# Mutating the interface of a minibinder for a putative pre-16S rRNA nuclease

The starting design is a 73-residue minibinder that rests two helices against a putative pre-16S rRNA nuclease from Oleidesulfovibrio alaskensis. All structures, and all judgments of whether a mutation strengthens, weakens or preserves binding, are computed rather than measured.

Target sequence: MKYLGIDYGTRRTGIAVTDGAGMMAFPRRTIVMSTRDAFFAELLSVVEEERPAGVVVGLPLLAGGEETLITRQVRNFVARLRRRSSLPVYLVAEELSSFEAGEDLREAGLSFREREAVVDQQAAVRILESFLNLPEDRRIPLEG

Starting binder sequence: DKYRELKVQYKVAKIMIVLLKKRIDELKKELKESKDGKDRKEVAKELKKAIHQLAGYKPFKEEVKEKMEKLAQ

Computed backbone of the complex, before any changes:
């Protein structure tokens, strides 16, 4: 089953997608917020193209499960998403650990915006991989 | 722009390949040095997973490159 992974941010949102078998995650897109309506139109167009069985959203938490402002922003995003889509939504707790920064990103001739998009999409890939590592009985969508 | 979207995907794939190769080397070293049978089984499972991921990212990178080349024509 195919899944879409989301690393939500108020300015930029990274998207990853699994293969058709739901075995491996790949980068897909970064959406830059302009208006909320434009953002969801772009996100839902990706959903239409990929036709996933569910959407996995990273939920950033501090050590010990403490919530922050960023956590609340993600929950608000999820609520808005669920009003616009009937797809099952999964939350995956995440600590902010990106790949080793600096060295690899500066290797290629990427612009600053492109480097940001790489970071966003790699984070979305990591969110999906964390979900795929869960046994199926631990993959519980939000109730609604 | 579709070309820029693919360029970003290509760079992510390149980074993932480098990270997975490093991860595989680390896991092989851990497996060789492991003293605990439970730890060995878990390391071996992670190693197989990393190898599988690397095998998937290599053709993904080439597919993205081919799409970029077609758009540049």
């Amino acid at each position: 089953m195919k899944y879409l992974g989301i690393d939500y941010g108020t300015r930029r949102t990274g998207i990853a997608v699994t293969d058709g078998a739901g075995m491996m995650a790949f980068p897909r897109r970064t959406i830059v917020m302009s208006t909320r309506d434009a953002f969801f139109a772009e996100l839902l167009s990706v959903v239409e193209e990929e036709r996933p069985a569910g959407v996995v959203v990273g939920l950033p938490l501090l050590a010990g499960g403490e919530e922050t402002l960023i956590t609340r922003q993600v929950r608000n995003f999820v609520a808005r998403l669920r009003r616009r889509s009937s797809l099952p939504v999964y939350l995956v707790a995440e600590e902010l650990s990106s790949f080793e920064a600096g060295e690899d990103l500066r290797e290629a001739g990427l612009s600053f915006r492109e480097r940001e998009a790489v970071v966003d999409q790699q984070a979305a890939v990591r969110i999906l991989e964390s979900f795929l590592n869960l046994p199926e009985d631990r993959r519980i969508p939000l109730e609604g | 722009d579709k070309y820029r979207e693919l360029k970003v995907q290509y760079k992510v794939a390149k980074i993932m390949i480098v990270l997975l190769k490093k991860r595989i080397d680390e896991l092989k070293k851990e497996l060789k040095e492991s003293k605990d049978g439970k730890d060995r089984k878990e390391v071996a499972k992670e190693l197989k997973k990393a190898i599988h991921q690397l095998a998937g990212y290599k053709p993904f990178k080439e597919e993205v490159k081919e799409k970029m080349e077609k758009l540049a024509q």

On the binder's first helix, Glu5 forms salt bridges with target Arg28 and Arg29, while Lys7 and Lys11 pair with target Glu114 and Glu107, respectively. Binder Val8 and Val12 meet target Val118, and binder Gln9 hydrogen-bonds to the target backbone at Arg28. From the second helix, His52 and Gln53 lie against target Met24, while Tyr57 and Phe60 cover target Phe26 and Pro27. Every mutation below is made in the binder, starting from the best design so far.

## V12G+L19F+Q53F

The first design carries V12G+L19F+Q53F and is predicted to be a far looser binder than the starting design. No reliable pose emerges. Glycine removes the side chain that met target Pro27 and Val118, and binder Phe53 cannot reproduce the glutamine's hydrogen bond to target Glu129; either loss could contribute.

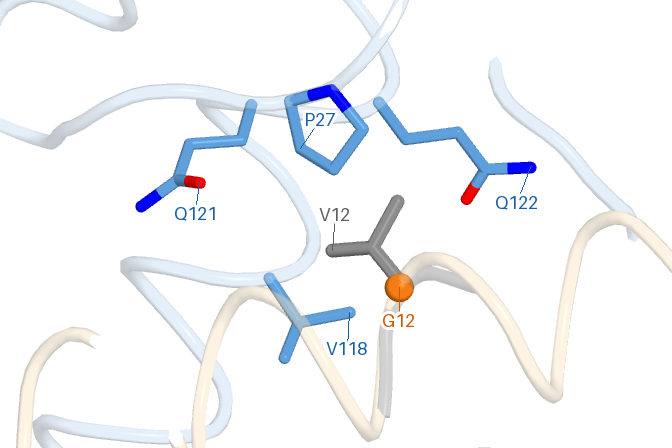
V12G laid onto the earlier pose near target Pro27 and Val118, with the old side chain gray, the new residue orange and target residues blue. In every panel, a dashed line is a polar contact in that particular model; the text goes by what most predictions agree on, which may be fewer bonds.

## R4Y+K7N+V18R

It would seem that R4Y+K7N+V18R leaves predicted affinity much lower. Binder Lys7 reached target Glu114 and the Gly109 backbone, whereas the shorter, neutral asparagine finds no lasting partner. Neighboring Val8 also loses its packing, suggesting that this stretch of helix loosens.

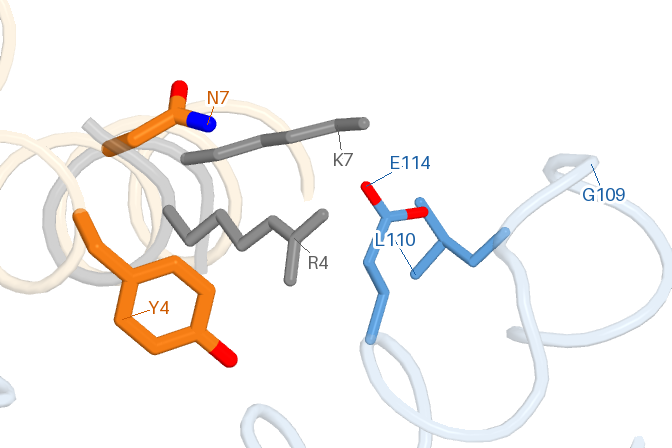
K7N and R4Y beside target Gly109, Leu110 and Glu114.

## E5F+V8E+F60I

In the model, E5F+V8E+F60I renders the binder far less sticky toward the target, and its placement becomes uncertain. Binder Phe5 cannot form salt bridges with the target arginines, and Glu8 brings a negative charge to where valine touched target Glu114 and Val118. Both are plausible penalties.

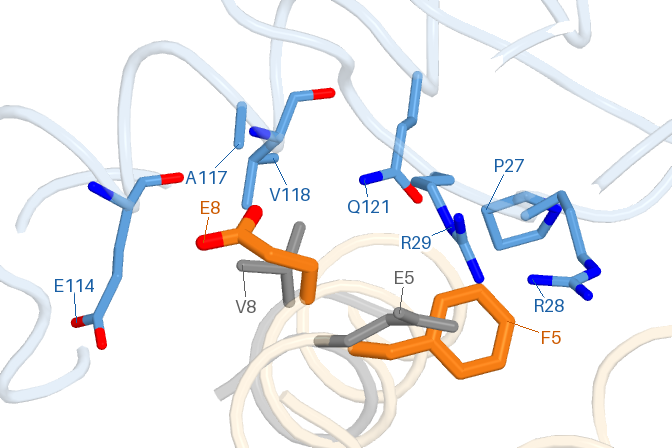
V8E and E5F laid onto the earlier pose, near target Arg28, Arg29, Glu114 and Val118.

## R4S+G56A+Y57I

R4S+G56A+Y57I seems to diminish computed affinity. Binder Ile57 touches target Met24 and Phe26 but lacks the tyrosine's hydrogen bond to the backbone of target Ala25. The binder shifts, and its Lys7 loses its polar contacts, which new packing elsewhere apparently fails to offset.

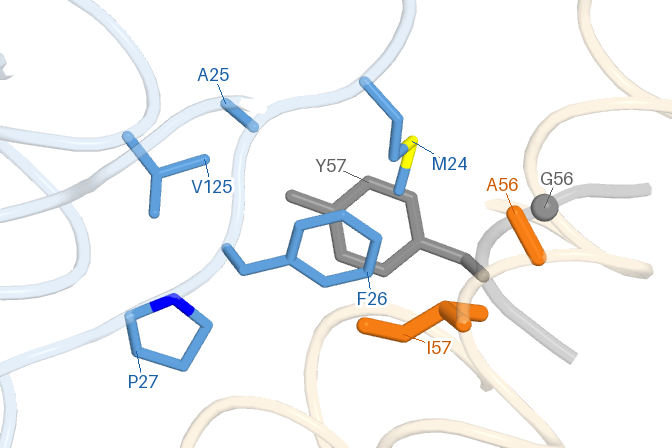
Y57I and G56A beside target Met24, Ala25, Phe26 and Pro27.

## I15V+G56W+F60I

When binding is assessed for I15V+G56W+F60I, the design is predicted to bind far less strongly than the best so far. With no dependable pose, the cause is conjectural: tryptophan may crowd target Met24 and Phe26, and isoleucine may cover target Phe26 and Pro27 less well than an aromatic ring.

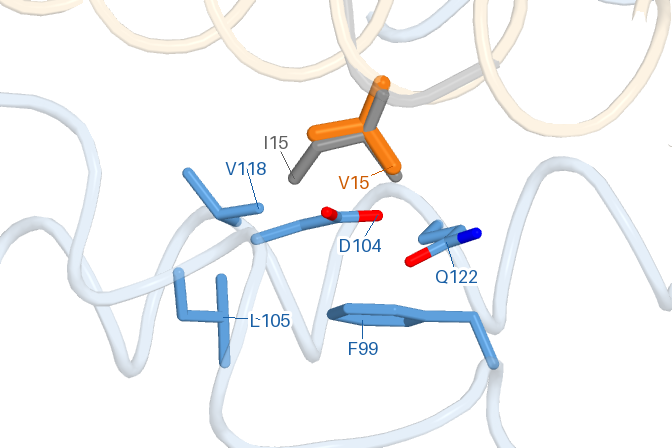
I15V laid onto the earlier pose, near target Leu105, Val118 and Gln122.

## K11A+V43I+Y57V

K11A+V43I+Y57V leaves the binder's modelled hold on the target much looser. Binder Ala11 gives up the salt bridge to target Glu107, and Val57 the hydrogen bond to target Ala25. Binder Lys7, Val8 and His52 also lose contacts, so in this sequence the surrounding interface appears unable to compensate.

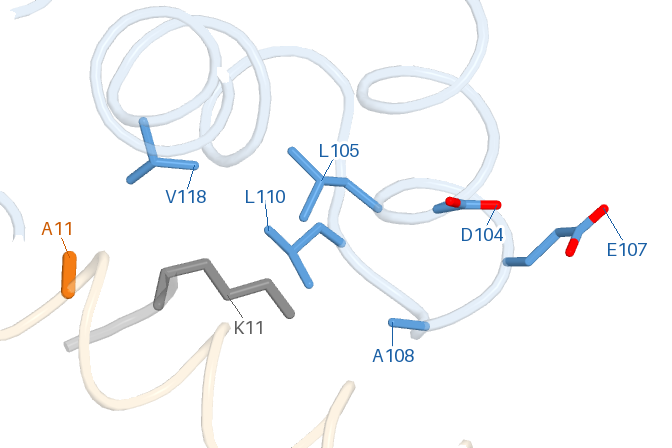
K11A beside target Asp104, Glu107, Leu110 and Val118.

## L19K+K49I+G56E

The design under evaluation, L19K+K49I+G56E, is predicted to be a looser binder than the best so far. Binder Lys19 trades packing against target Phe99 for salt bridges with Asp104 and Glu129, but sits near the target's like-charged Arg126. Binder Ile49 loses the hydrogen bond to target Asn133. The added salt bridges seem insufficient to cover these costs.

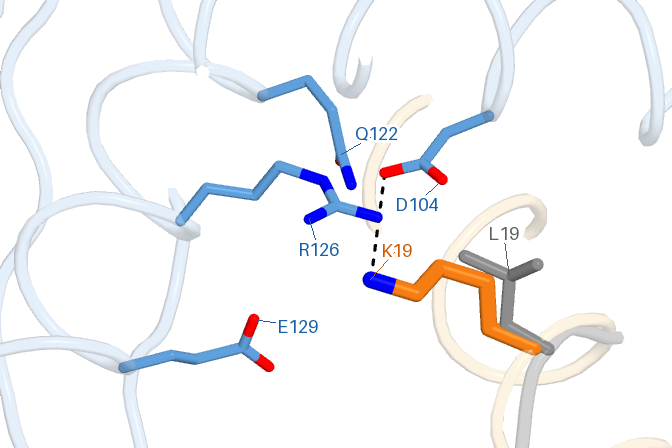
L19K near target Asp104, Arg126 and Glu129, with the old binder laid onto the new pose.

## K7R+V8L+Y57W

It would seem that K7R+V8L+Y57W leaves expected affinity far lower, with no well-defined binding mode. Each mutation roughly preserves chemical character while enlarging a side chain already touching the target, so poor steric fit is a possible cause.

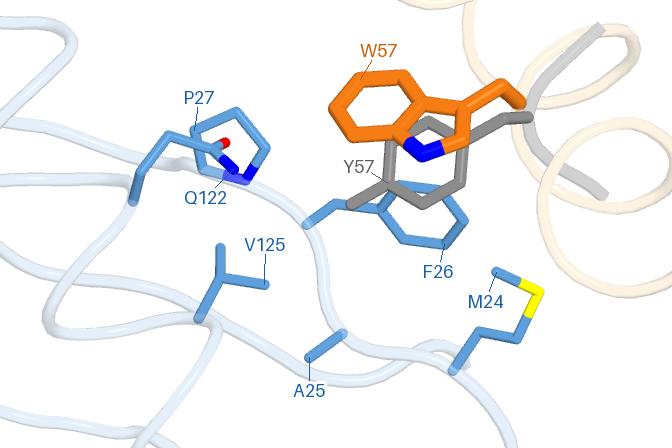
Y57W beside target Ala25, Phe26 and Pro27.

## L19D+D36G+Q53Y

In the prediction, L19D+D36G+Q53Y renders the binder stickier toward the target. Binder Tyr53 lies against target Met24 and Glu129, exchanging the glutamine's hydrogen bond for the broader packing a ring affords. Binder Asp19 gives up contact with target Phe99, and Gly36 sits in a binder loop with no persistent target contact. The tyrosine is a plausible contributor, although its effect is not isolated. All three mutations are carried forward.

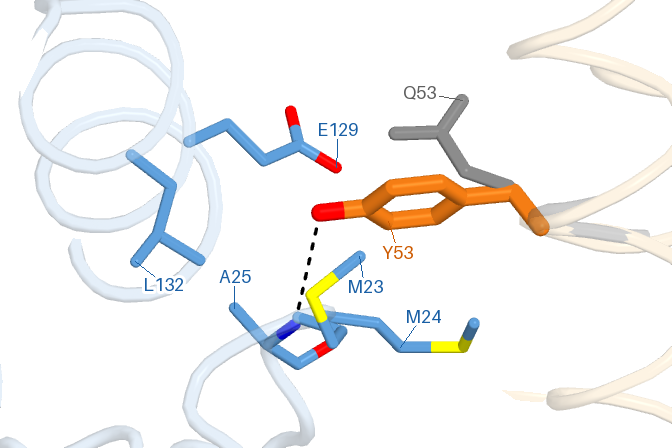
Q53Y beside target Met24, Ala25 and Glu129.

## E5F+K11I+V12W

E5F+K11I+V12W seems to diminish predicted affinity sharply relative to the new best design, and no trustworthy pose is found. The binder loses its charged partners for target Arg28, Arg29 and Glu107, and tryptophan may not fit where valine sat among target Pro27, Val118 and Gln122.

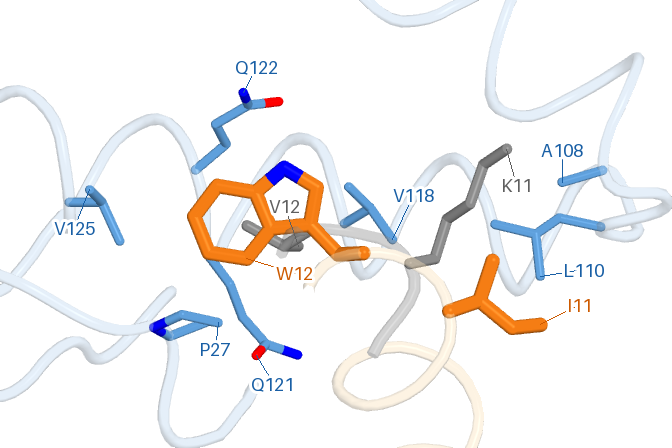
V12W and K11I beside target Pro27, Leu110, Val118 and Gln122.

## V12I+H52V+F60I

Assessed for binding, the V12I+H52V+F60I design is expected to bind far less strongly than the best so far. The binder moves: its Ile12 now meets target Leu110, its Ile60 misses target Pro27, and its Glu5 loses the arginine salt bridges. Even modest changes of shape may together disturb the register of the helices.

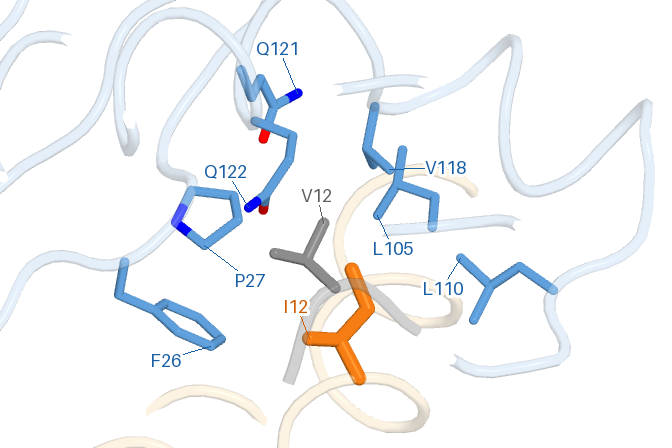
V12I with target Pro27, Leu110, Val118 and Gln122.

## Q9A+K14Y+F60I

Q9A+K14Y+F60I leaves the computed hold on the target much looser, and the pose unresolved. Alanine cannot make the hydrogen bond from binder Gln9 to the backbone of target Arg28. Binder Gln9 and Phe60 both touched target Pro27, so replacing them together may undermine that patch.

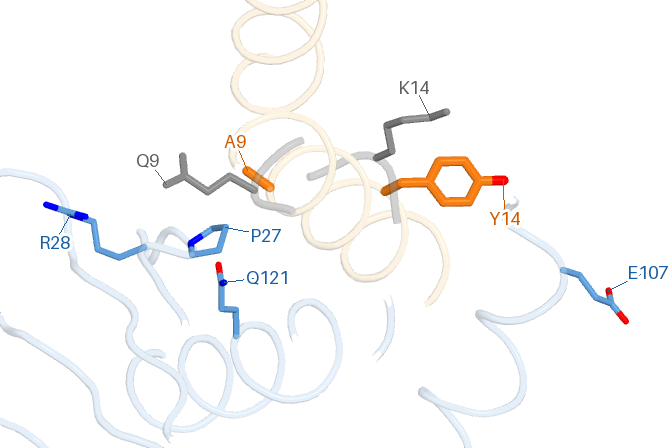
Q9A and K14Y with target Pro27, Arg28 and Glu107.

## E5W+V12F+I15Q

Here E5W+V12F+I15Q is evaluated, and the result is a far looser predicted binder than the best so far. The aromatic residues find packing in a shifted pose, but binder Phe12 no longer meets target Pro27 or Val118, and the salt bridges from binder positions 5 and 7 disappear. Added bulk seems a poor substitute for the original fit.

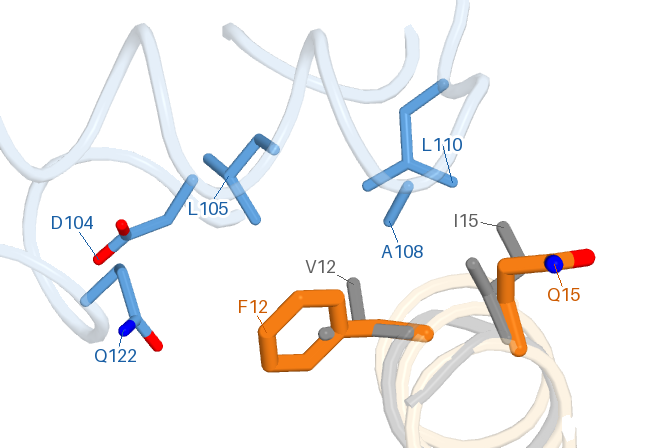
V12F and I15Q near target Leu105, Ala108 and Leu110, with the old binder laid onto the new pose.

## Q9D+K49T+H52Y

It would seem that Q9D+K49T+H52Y leaves modelled affinity much lower. The binder cannot be placed with confidence. One possible reason is that its Asp9, shorter than glutamine and lacking a side-chain donor, cannot maintain the bond to the backbone of target Arg28.

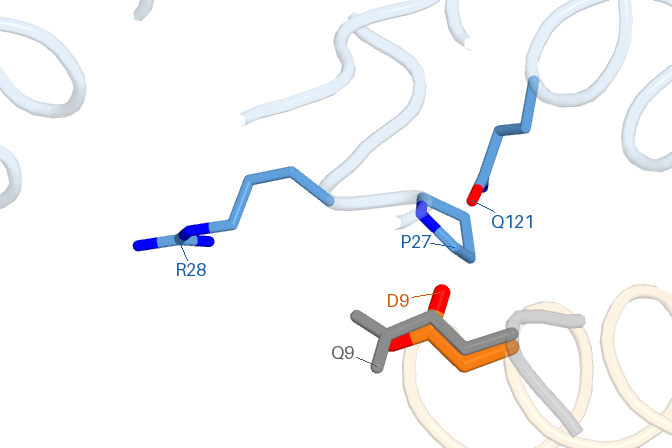
Q9D beside target Pro27, Arg28 and Gln121.

## K11A+H52N+Y57V

As computed, K11A+H52N+Y57V renders the binder stickier toward the target, and these mutations are carried forward. Their own contacts do not explain the gain, since each new side chain only grazes the target. Elsewhere, binder Met16 gains packing against target Val125, and binder Tyr53 a hydrogen bond to target Glu129.

K11A and Y57V fared badly alongside V43I in the starting sequence. Smaller neighbors may now let Tyr53 settle, although the other differences between the two designs could also matter.

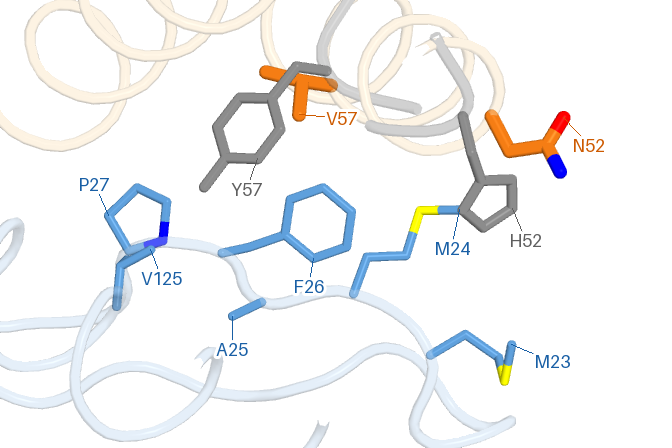
Y57V and H52N beside target Met24, Ala25 and Phe26.

## R4S+D25A+G56A

R4S+D25A+G56A seems to leave predicted affinity about intact. Binder Ser4 removes a positive charge near target Arg113 and hydrogen-bonds to target Glu114, while binder Ala56 rests against target Met24. These apparently favorable contacts bring no clear net gain, and the mutations are not kept.

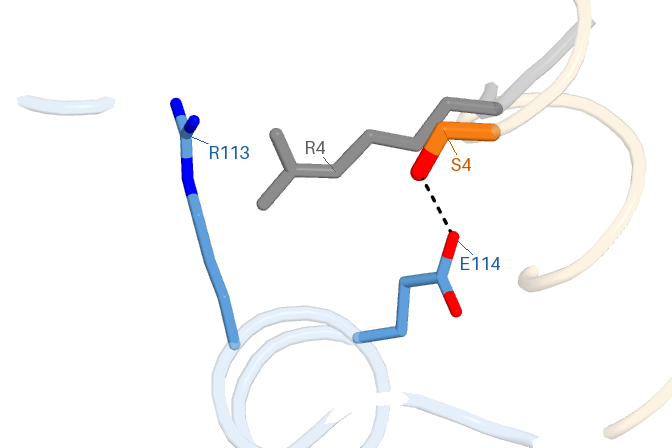
R4S beside target Arg113 and Glu114.

## R4E+M16E+F60V

When R4E+M16E+F60V is assessed, the design is predicted to bind far less strongly than the best so far. Binder Glu4 and Glu16 lie near target Glu114 and Glu129, respectively, and are probably repelled. Binder Val60 touches target Phe26 but not Pro27, and the salt bridges of binder Glu5 are lost.

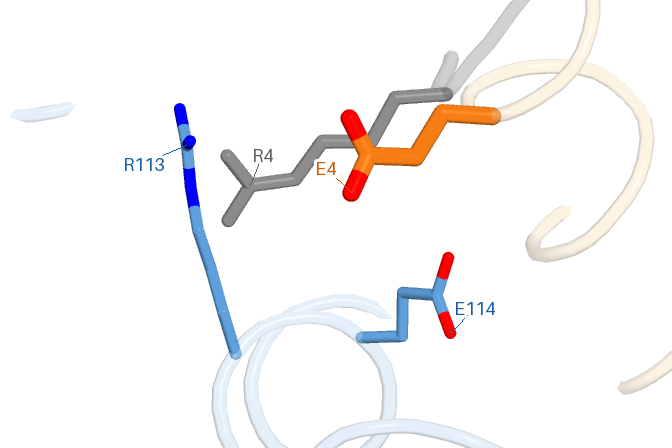
R4E beside target Arg113 and Glu114.

## What the target wants from a binder

The best design overall combines L19D+D36G+Q53Y with K11A+H52N+Y57V. Its interface is confidently modelled, and it is predicted to bind far better than the starting design.

Final binder sequence: DKYRELKVQYAVAKIMIVDLKKRIDELKKELKESKGGKDRKEVAKELKKAINYLAGVKPFKEEVKEKMEKLAQ

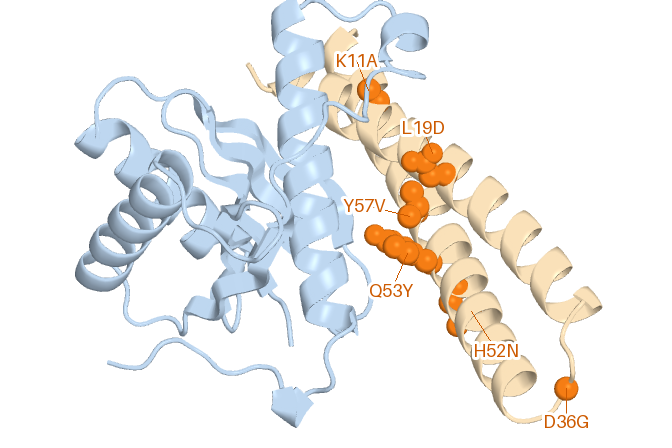
The final complex, with the target pale blue, the binder pale orange and side chains that differ from the start as orange spheres.

On the binder's first helix, the predictions favor compact hydrophobic residues beside matched polar ones. Val8 and Val12 fit around target Val118, with binder Ile15 and Met16 extending the packing to target Leu105 and Val125. An acid at binder position 5 pairs with target Arg28 and Arg29, lysine at 7 pairs with target Glu114, and glutamine at 9 reaches the target backbone. On the second helix they favor aromatic rings: Tyr53 against target Met24 and Glu129, with hydrogen bonds to Glu129 and the Ala25 backbone, and Phe60 over target Phe26 and Pro27.

The predictions disfavor resizing binder Val8 or Val12, replacing Phe60 with an aliphatic residue, removing the polar anchors, and facing target glutamates with acids. Every design altering binder position 5, 7, 8, 9, 12 or 60 fares far worse, although mutations always come in groups and individual roles remain inferred. Small residues at binder positions 11 and 57 appear acceptable, but their value depends on the surrounding sequence.